The target was a DUF721 domain-containing protein from Bacteroidota.

Target sequence: MASRGNEQHMKEAIENLLQSYSLKGKVNEKRLVAAWQDLMGKKIAKHTRKIYISHNKLFLTIDSAPLKQELSFARDKIVELVNERLGEEVVEEVVIQ

Starting antibody Fv, with heavy chain (HC) and light chain (LC) each numbered sequentially: VH: QVQLVQSGAEVKKPGSSVKVSCKASGGTSITSNFSWVRQAPGQGLEWMGWINISDGVTNYAQKFQGRVIITADESSNTAYMELNSLKSEDTAVYYCAKKVIPRDFWDPGGWKEGIDIWGQGTMVTVSS VL: DIVLTQTPLSLPVSLGDQASISCRSSQSVVNSRGINQLHWYLQKPGQSPKLLIYKASNRVSGVPDRFSGSGSGTDFTLKISRVEAEDLGVYFCSQDLNPPVWTFGAGTKLELK

Folding the sequences together gives this model.
């Protein structure tokens, strides 16, 4: 019986899937960063210190307290706008730091 | 206000190709995506594919994989759909569509929902 | 592979009637944030489709309040409280749970008796 051979094939398939998912995540993050100013406008882009995506969450570091407050009320809109721009459901939640 | 204007009707022979254009004009939008949808006479709507014109990323419906090529010219805000190896069942009206969110989305005046706009359609007739 | 099934496929009415159109999806169209990704379009003869209702129940600006959408998950309904001549045409439901993939129902033709 080739039980060990079947385990090896399944492990390889899982690893290829995980690697593909990781690369896709980095591509989508890069696409979002490149589009950020066009998407959110100059004012928001100027005050955005860091943008990254982790575990379907979009993390934004904003260096303006008034702007943090405005964006906090718009989290659901930001999710929709980002996913629309990327063309797929990448982000489920926005975390404003 | 954004409008989508498509190229004119075409009559094609089986085995040939057609390339339909869709130009977005009038106003500005922060969305970059165009979808292509077709409708055979008396039939429903069928999504063919999509392109993000700012980064060139595409996605095609499985039915059209290998026959459809969607491209764009970002400088002219124009998307193109080319369908190859035409058959009589490809006779249809071909639409482009996009979601429009005004560029001033974050400015005073509040938050606006995006709306879909559709081109006027391009009739493609495939006949011998 | 999400399939949308509309009923009825043809709906003959008299002007002033209430009309009710059903759309059933083969799987839930609720995204991870609890939002129904189900939309309604009207296509009048010779025209491109126009969005009427988005995310199950939200009317597009300018759409009369005689149009209402309801439902969640897999079962959705579009109602027209008093049909007017301008409402005649084909109604489509659509879903985009997994963008950019779009699927459409087969359509419901609203027509005069």

All structures and binding outcomes here were predicted by computer rather than measured.

Round 1 tested HC D107N with LC D96R. Verdict: a predicted gain. HC position 107, in CDR-H3, had no lasting contact before or after, while LC R96, in CDR-L3, newly grazed target E84. Shedding negative charge may have suited this acidic surface, though the contacts explained little. Both substitutions were kept.

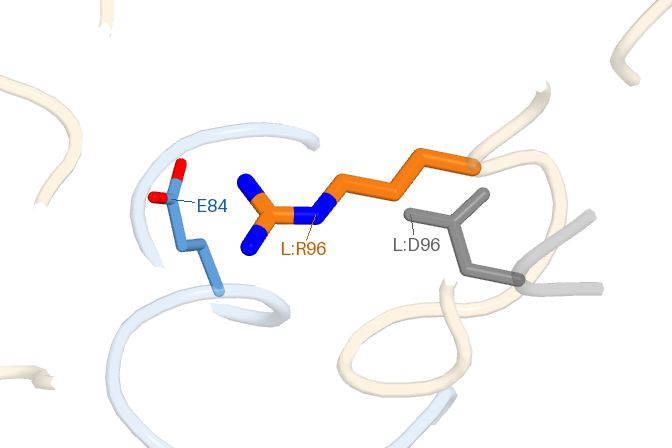
LC D96R beside target E84, with the old side chain in gray, the new in orange and target residues in blue. Only one of the repeated predictions is pictured each time, with dashes for its possible hydrogen bonds; a bond that most other predictions lack is treated as absent in the text.

What HC D55F and HC F105V did in round 2 was reduce predicted binding. In CDR-H2, F55 lay against target R31 and L86 but could not keep the aspartate's salt bridge to R31. In CDR-H3, the smaller V105 lost contact with target K77 and L81. Either loss could have been responsible.

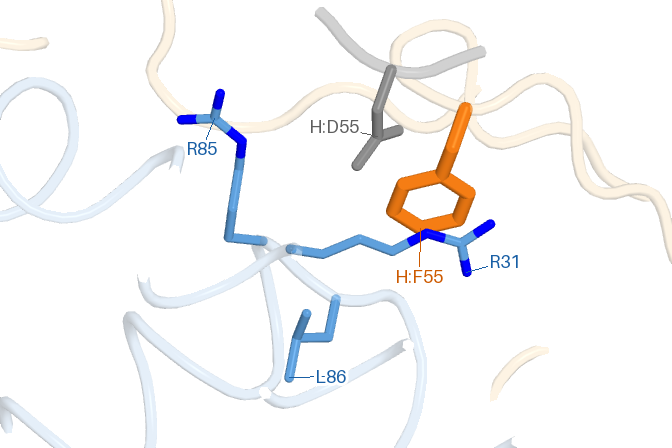
HC D55F with target R31, R85 and L86.

In round 3's variant, carrying HC S32N, LC R33E and LC R96G, predicted binding was far weaker than in the best design so far. The complex could not be modelled reliably, so the new contacts were unknown. Previously, HC S32 had hydrogen-bonded to target R85, LC R33 had touched target D76, and LC R96 had brushed target E84. Removing positive charge near these acids was one plausible cause.

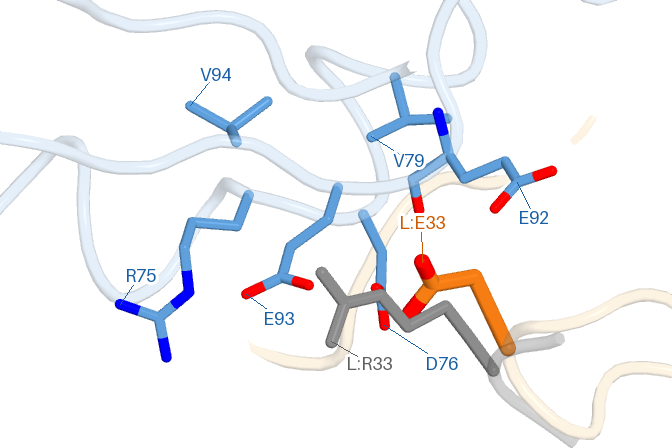
LC R33E, laid onto the earlier design's pose, near target D76, V79 and E92.

For this binder, round 4's HC N52R, HC F105L and HC W111F greatly hindered predicted binding, and the pose shifted. HC R52 traded a hydrogen bond to the backbone of target R85 for one to L86, but brought its charge close to target R31, probably causing repulsion. HC L105 lost target K77 and L81, while HC F111 still met K77.

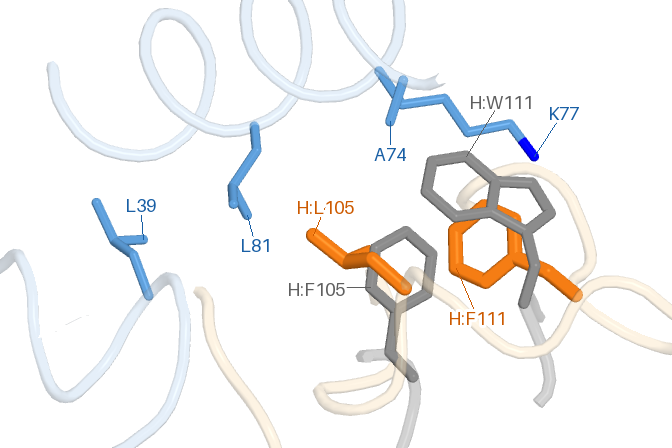
HC W111F and F105L with target L39, A74, K77 and L81.

Incorporating HC K99R, HC G109A and LC P100S in round 5 boosted predicted affinity. HC K99 had formed a salt bridge with target E84, and arginine's broader charged group bridged both E80 and E84. HC A109 gained contact with target F73. LC S100 hydrogen-bonded to the backbone of target G87, which proline had only skimmed. Elsewhere, HC R103 moved from target D38 to the L39 backbone, HC F105 settled against target M40 and G41, and HC W106 left L39 and M40. All three substitutions were carried forward, their separate contributions unknown.

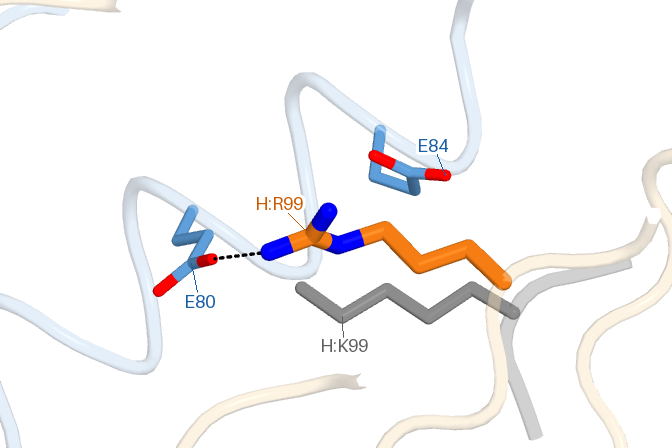
HC K99R with target E80 and E84.

Round 6 assessed HC S32Y, HC R103S and HC N107T, and predicted binding fell far below that of the best design so far. HC Y32 hydrogen-bonded to target D38 instead of R85. The short HC S103 reached neither the target's L39 backbone nor L81, and HC T107 lost a faint contact with target E70. HC F105 also left target M40 and G41, suggesting that CDR-H3 had been unsettled.

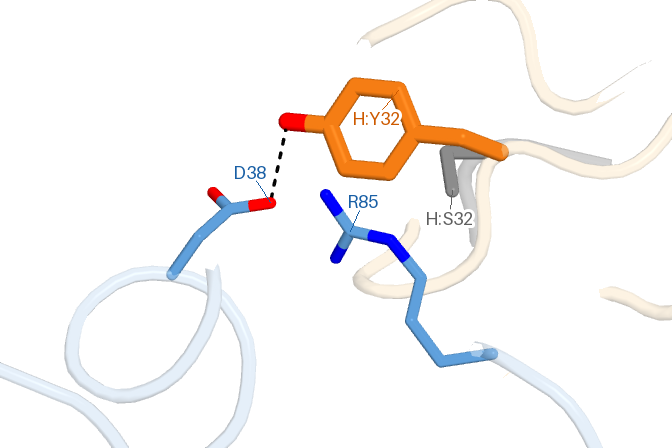
HC S32Y with target D38 and R85.

Round 7 tested HC W50Q, HC N52Y and HC S54Y. Verdict: a large predicted loss. HC Q50 gave up tryptophan's contact with target G87. The tyrosines rested against target R85 and D38, but the hydrogen bonds from HC N52 and S54 to R85 were gone. A new salt bridge from HC D55 to target R85 did not compensate, suggesting that small polar side chains fitted here better than rings.

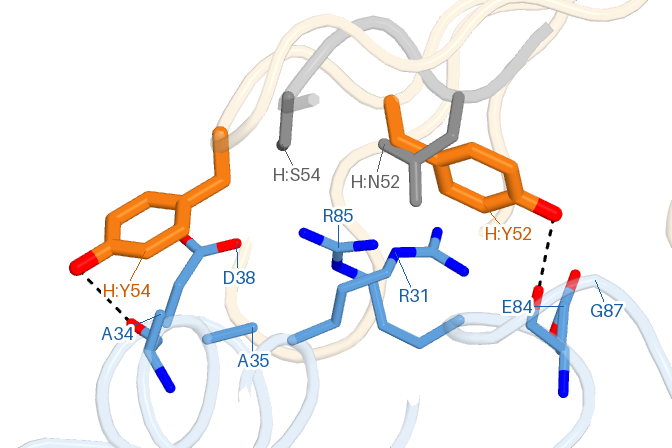
HC S54Y and N52Y near target R31, D38 and R85.

What HC W50E and LC P99N did in round 8 was sharply reduce predicted binding. HC E50, like glutamine before it, lost target G87. LC N99 hydrogen-bonded to the backbone of target N83 but surrendered proline's contacts with E88 and E89. The LC R96 salt bridge to target E84 and the LC S100 hydrogen bond also disappeared. The original rings may have braced this area.

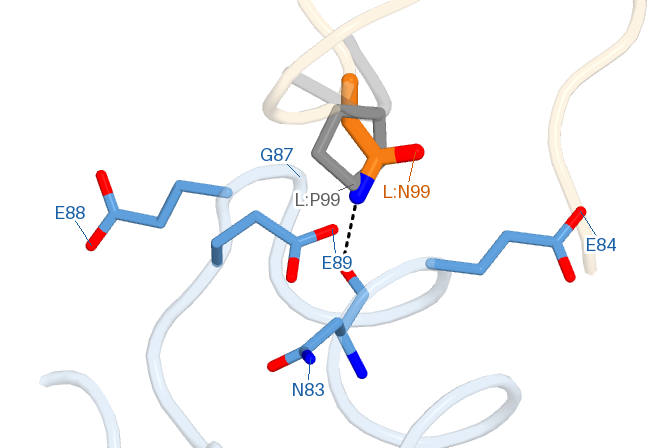
LC P99N with target N83, E84, G87, E88 and E89.

In round 9's variant, with HC D55S and HC R99K, predicted binding was weaker than in the best design so far. HC S55 only brushed target R31, losing the salt bridge. HC K99 kept a salt bridge to target E80 but not to E84. Both substitutions thus removed charge pairing, a likely reason for the decline.

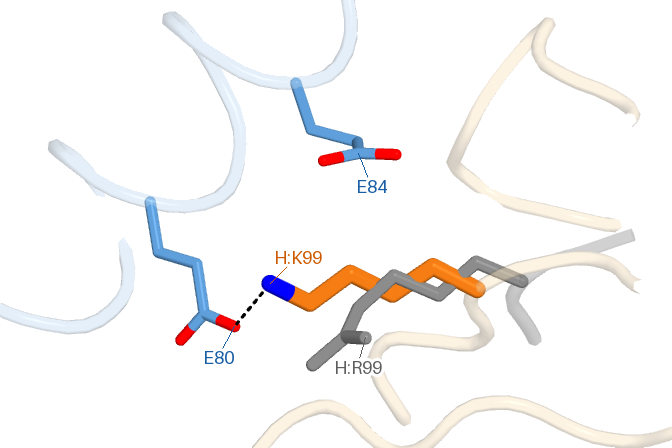
HC R99K with target E80 and E84.

For this binder, HC A109G and LC S100A in round 10 hindered predicted binding. Without its methyl group, HC position 109 lost target F73, and without its hydroxyl, LC position 100 no longer hydrogen-bonded to target G87. HC R103 and F105 also slipped back toward their earlier contacts. These small groups may have helped position the surrounding loops.

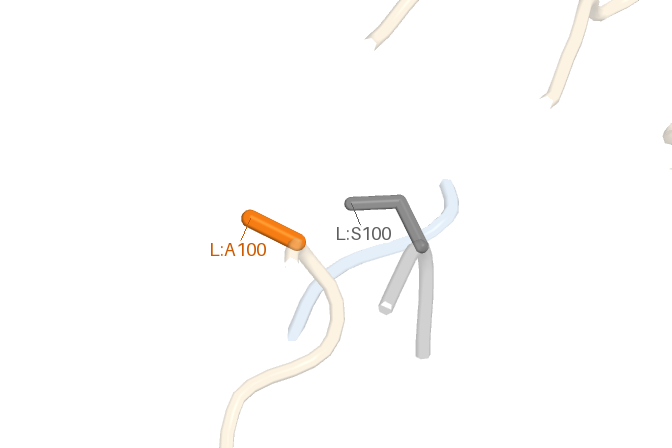
LC S100A, with the old binder laid onto the new pose and no target residue close enough to draw.

Incorporating HC V57Y, LC S32R and LC S100R in round 11 greatly reduced predicted affinity. HC Y57 touched target R31 as valine had, and LC R32 added a salt bridge to its neighbor, target E92. LC R100 bonded to target G87 through its backbone but placed positive charge near target K24. That repulsion, or arginine's bulk, may have outweighed the new salt bridge.

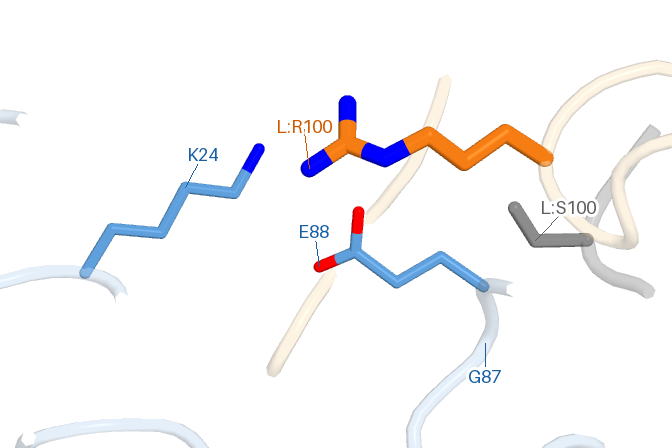
LC S100R with target K24, G87 and E88.

Round 12 assessed HC F105V with LC S100D, and predicted binding was much weaker than that of the best design so far. HC V105 lost target M40 and G41. LC D100 lost the hydrogen bond to target G87 and sat against the like-charged E88. With target K24 and E88 both nearby, this position seemed ill suited to either charge.

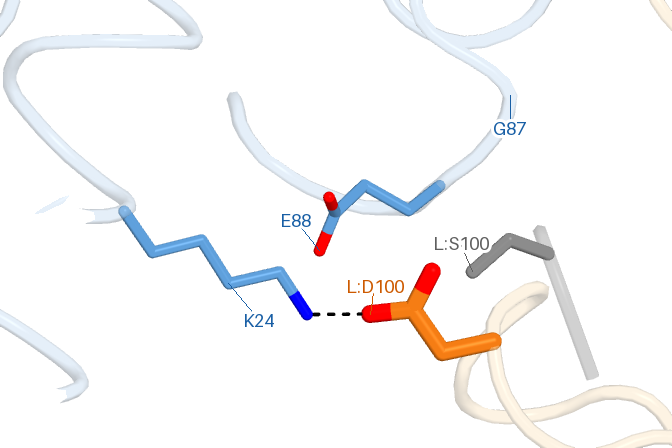
LC S100D near target K24, G87 and E88, with the old binder laid onto the new pose.

Round 13 tested HC V57F with HC W106D. Verdict: a predicted gain. HC F57 kept valine's contact with target R31 and extended to V27, plausibly adding hydrophobic burial. HC W106 had by now rested only against target K43, so there was perhaps little to lose, and aspartate just grazed that lysine. Both substitutions were kept, though neither could be credited alone.

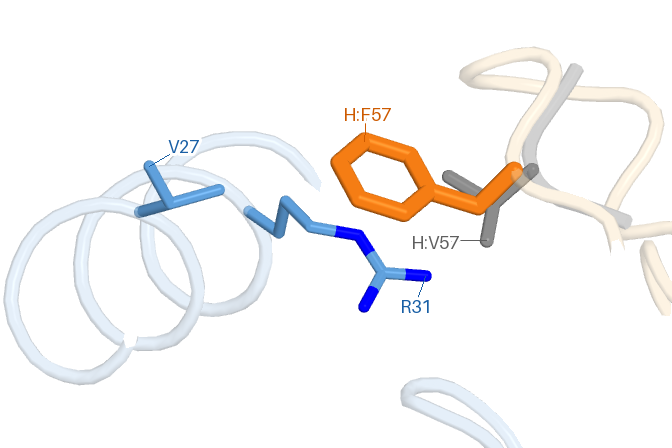
HC V57F with target V27 and R31.

What HC S32Y and HC N107M did in round 14 was lower predicted binding. HC M107 reached target K43, L67 and E70, where asparagine had only skimmed E70. However, HC Y32 lost serine's hydrogen bond to target R85, and HC R103 and F105 shed hydrophobic contacts. Added contact at one position apparently did not repay these losses.

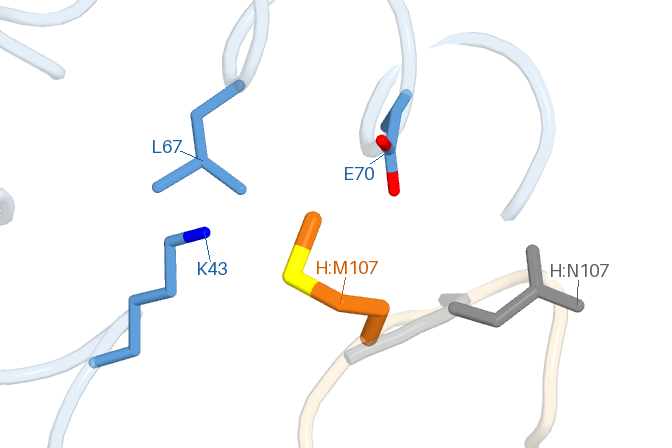
HC N107M with target K43, L67 and E70.

In round 15's variant, carrying HC I101L, LC S32E and LC R33A, predicted binding was far weaker than in the best design so far. HC L101 kept target L81 while trading E84 for E80. LC E32 set its negative charge beside target E92. LC A33 lost arginine's salt bridge to target D76, its contact with V79 and its hydrogen bond to the E92 backbone. As in round 3, making CDR-L1 more negative was a likely liability.

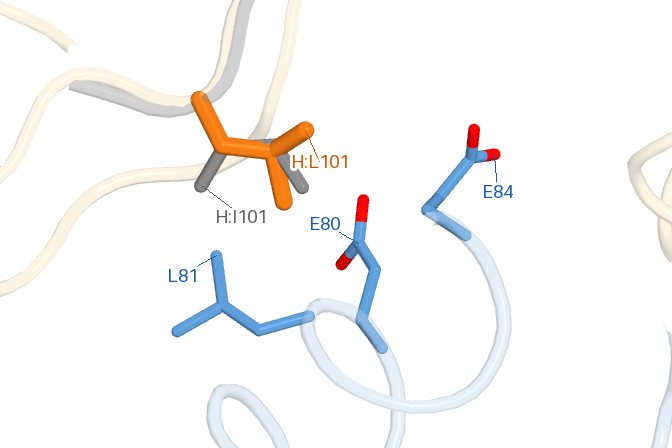
HC I101L with target E80, L81 and E84.

The best design overall came from round 13 and was predicted to bind far better than the start, with a confidently modelled interface. It carried HC V57F, K99R, W106D, D107N and G109A, plus LC D96R and P100S.

Final sequence: VH: QVQLVQSGAEVKKPGSSVKVSCKASGGTSITSNFSWVRQAPGQGLEWMGWINISDGFTNYAQKFQGRVIITADESSNTAYMELNSLKSEDTAVYYCAKRVIPRDFDNPAGWKEGIDIWGQGTMVTVSS VL: DIVLTQTPLSLPVSLGDQASISCRSSQSVVNSRGINQLHWYLQKPGQSPKLLIYKASNRVSGVPDRFSGSGSGTDFTLKISRVEAEDLGVYFCSQRLNPSVWTFGAGTKLELK

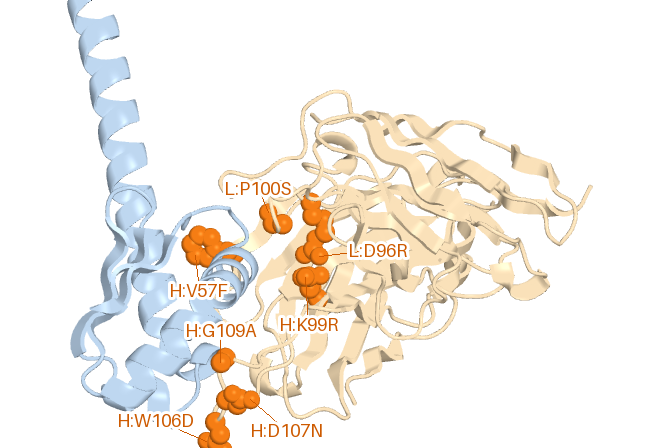
The final complex, with the target in pale blue, the binder in pale orange and side chains that differ from the start as orange spheres.

Although substitutions were always tested together, the predictions favored a consistent pattern. The target's acidic D76, E80 and E84 suited positive partners: arginines at LC 33, LC 96 and HC 99, with lysine at LC 55. Target R31 suited aspartate at HC 55 and, together with V27, phenylalanine at HC 57. Target R85 suited small hydrogen-bonding residues at HC 32, 52 and 54.

The target surface around L39, M40, I44 and L81 was covered by HC I101, R103, F105 and W111, while HC A109 met target F73. The target's G87 loop favored tryptophan at HC 50, proline at LC 99 and a small, neutral hydroxyl at LC 100.

The predictions argued against acids in CDR-L1, either charge at LC 100, arginine at HC 52, bulky replacements around target R85, and shrinking HC W50 or F105. New contacts generally failed to help when established ones were lost alongside them.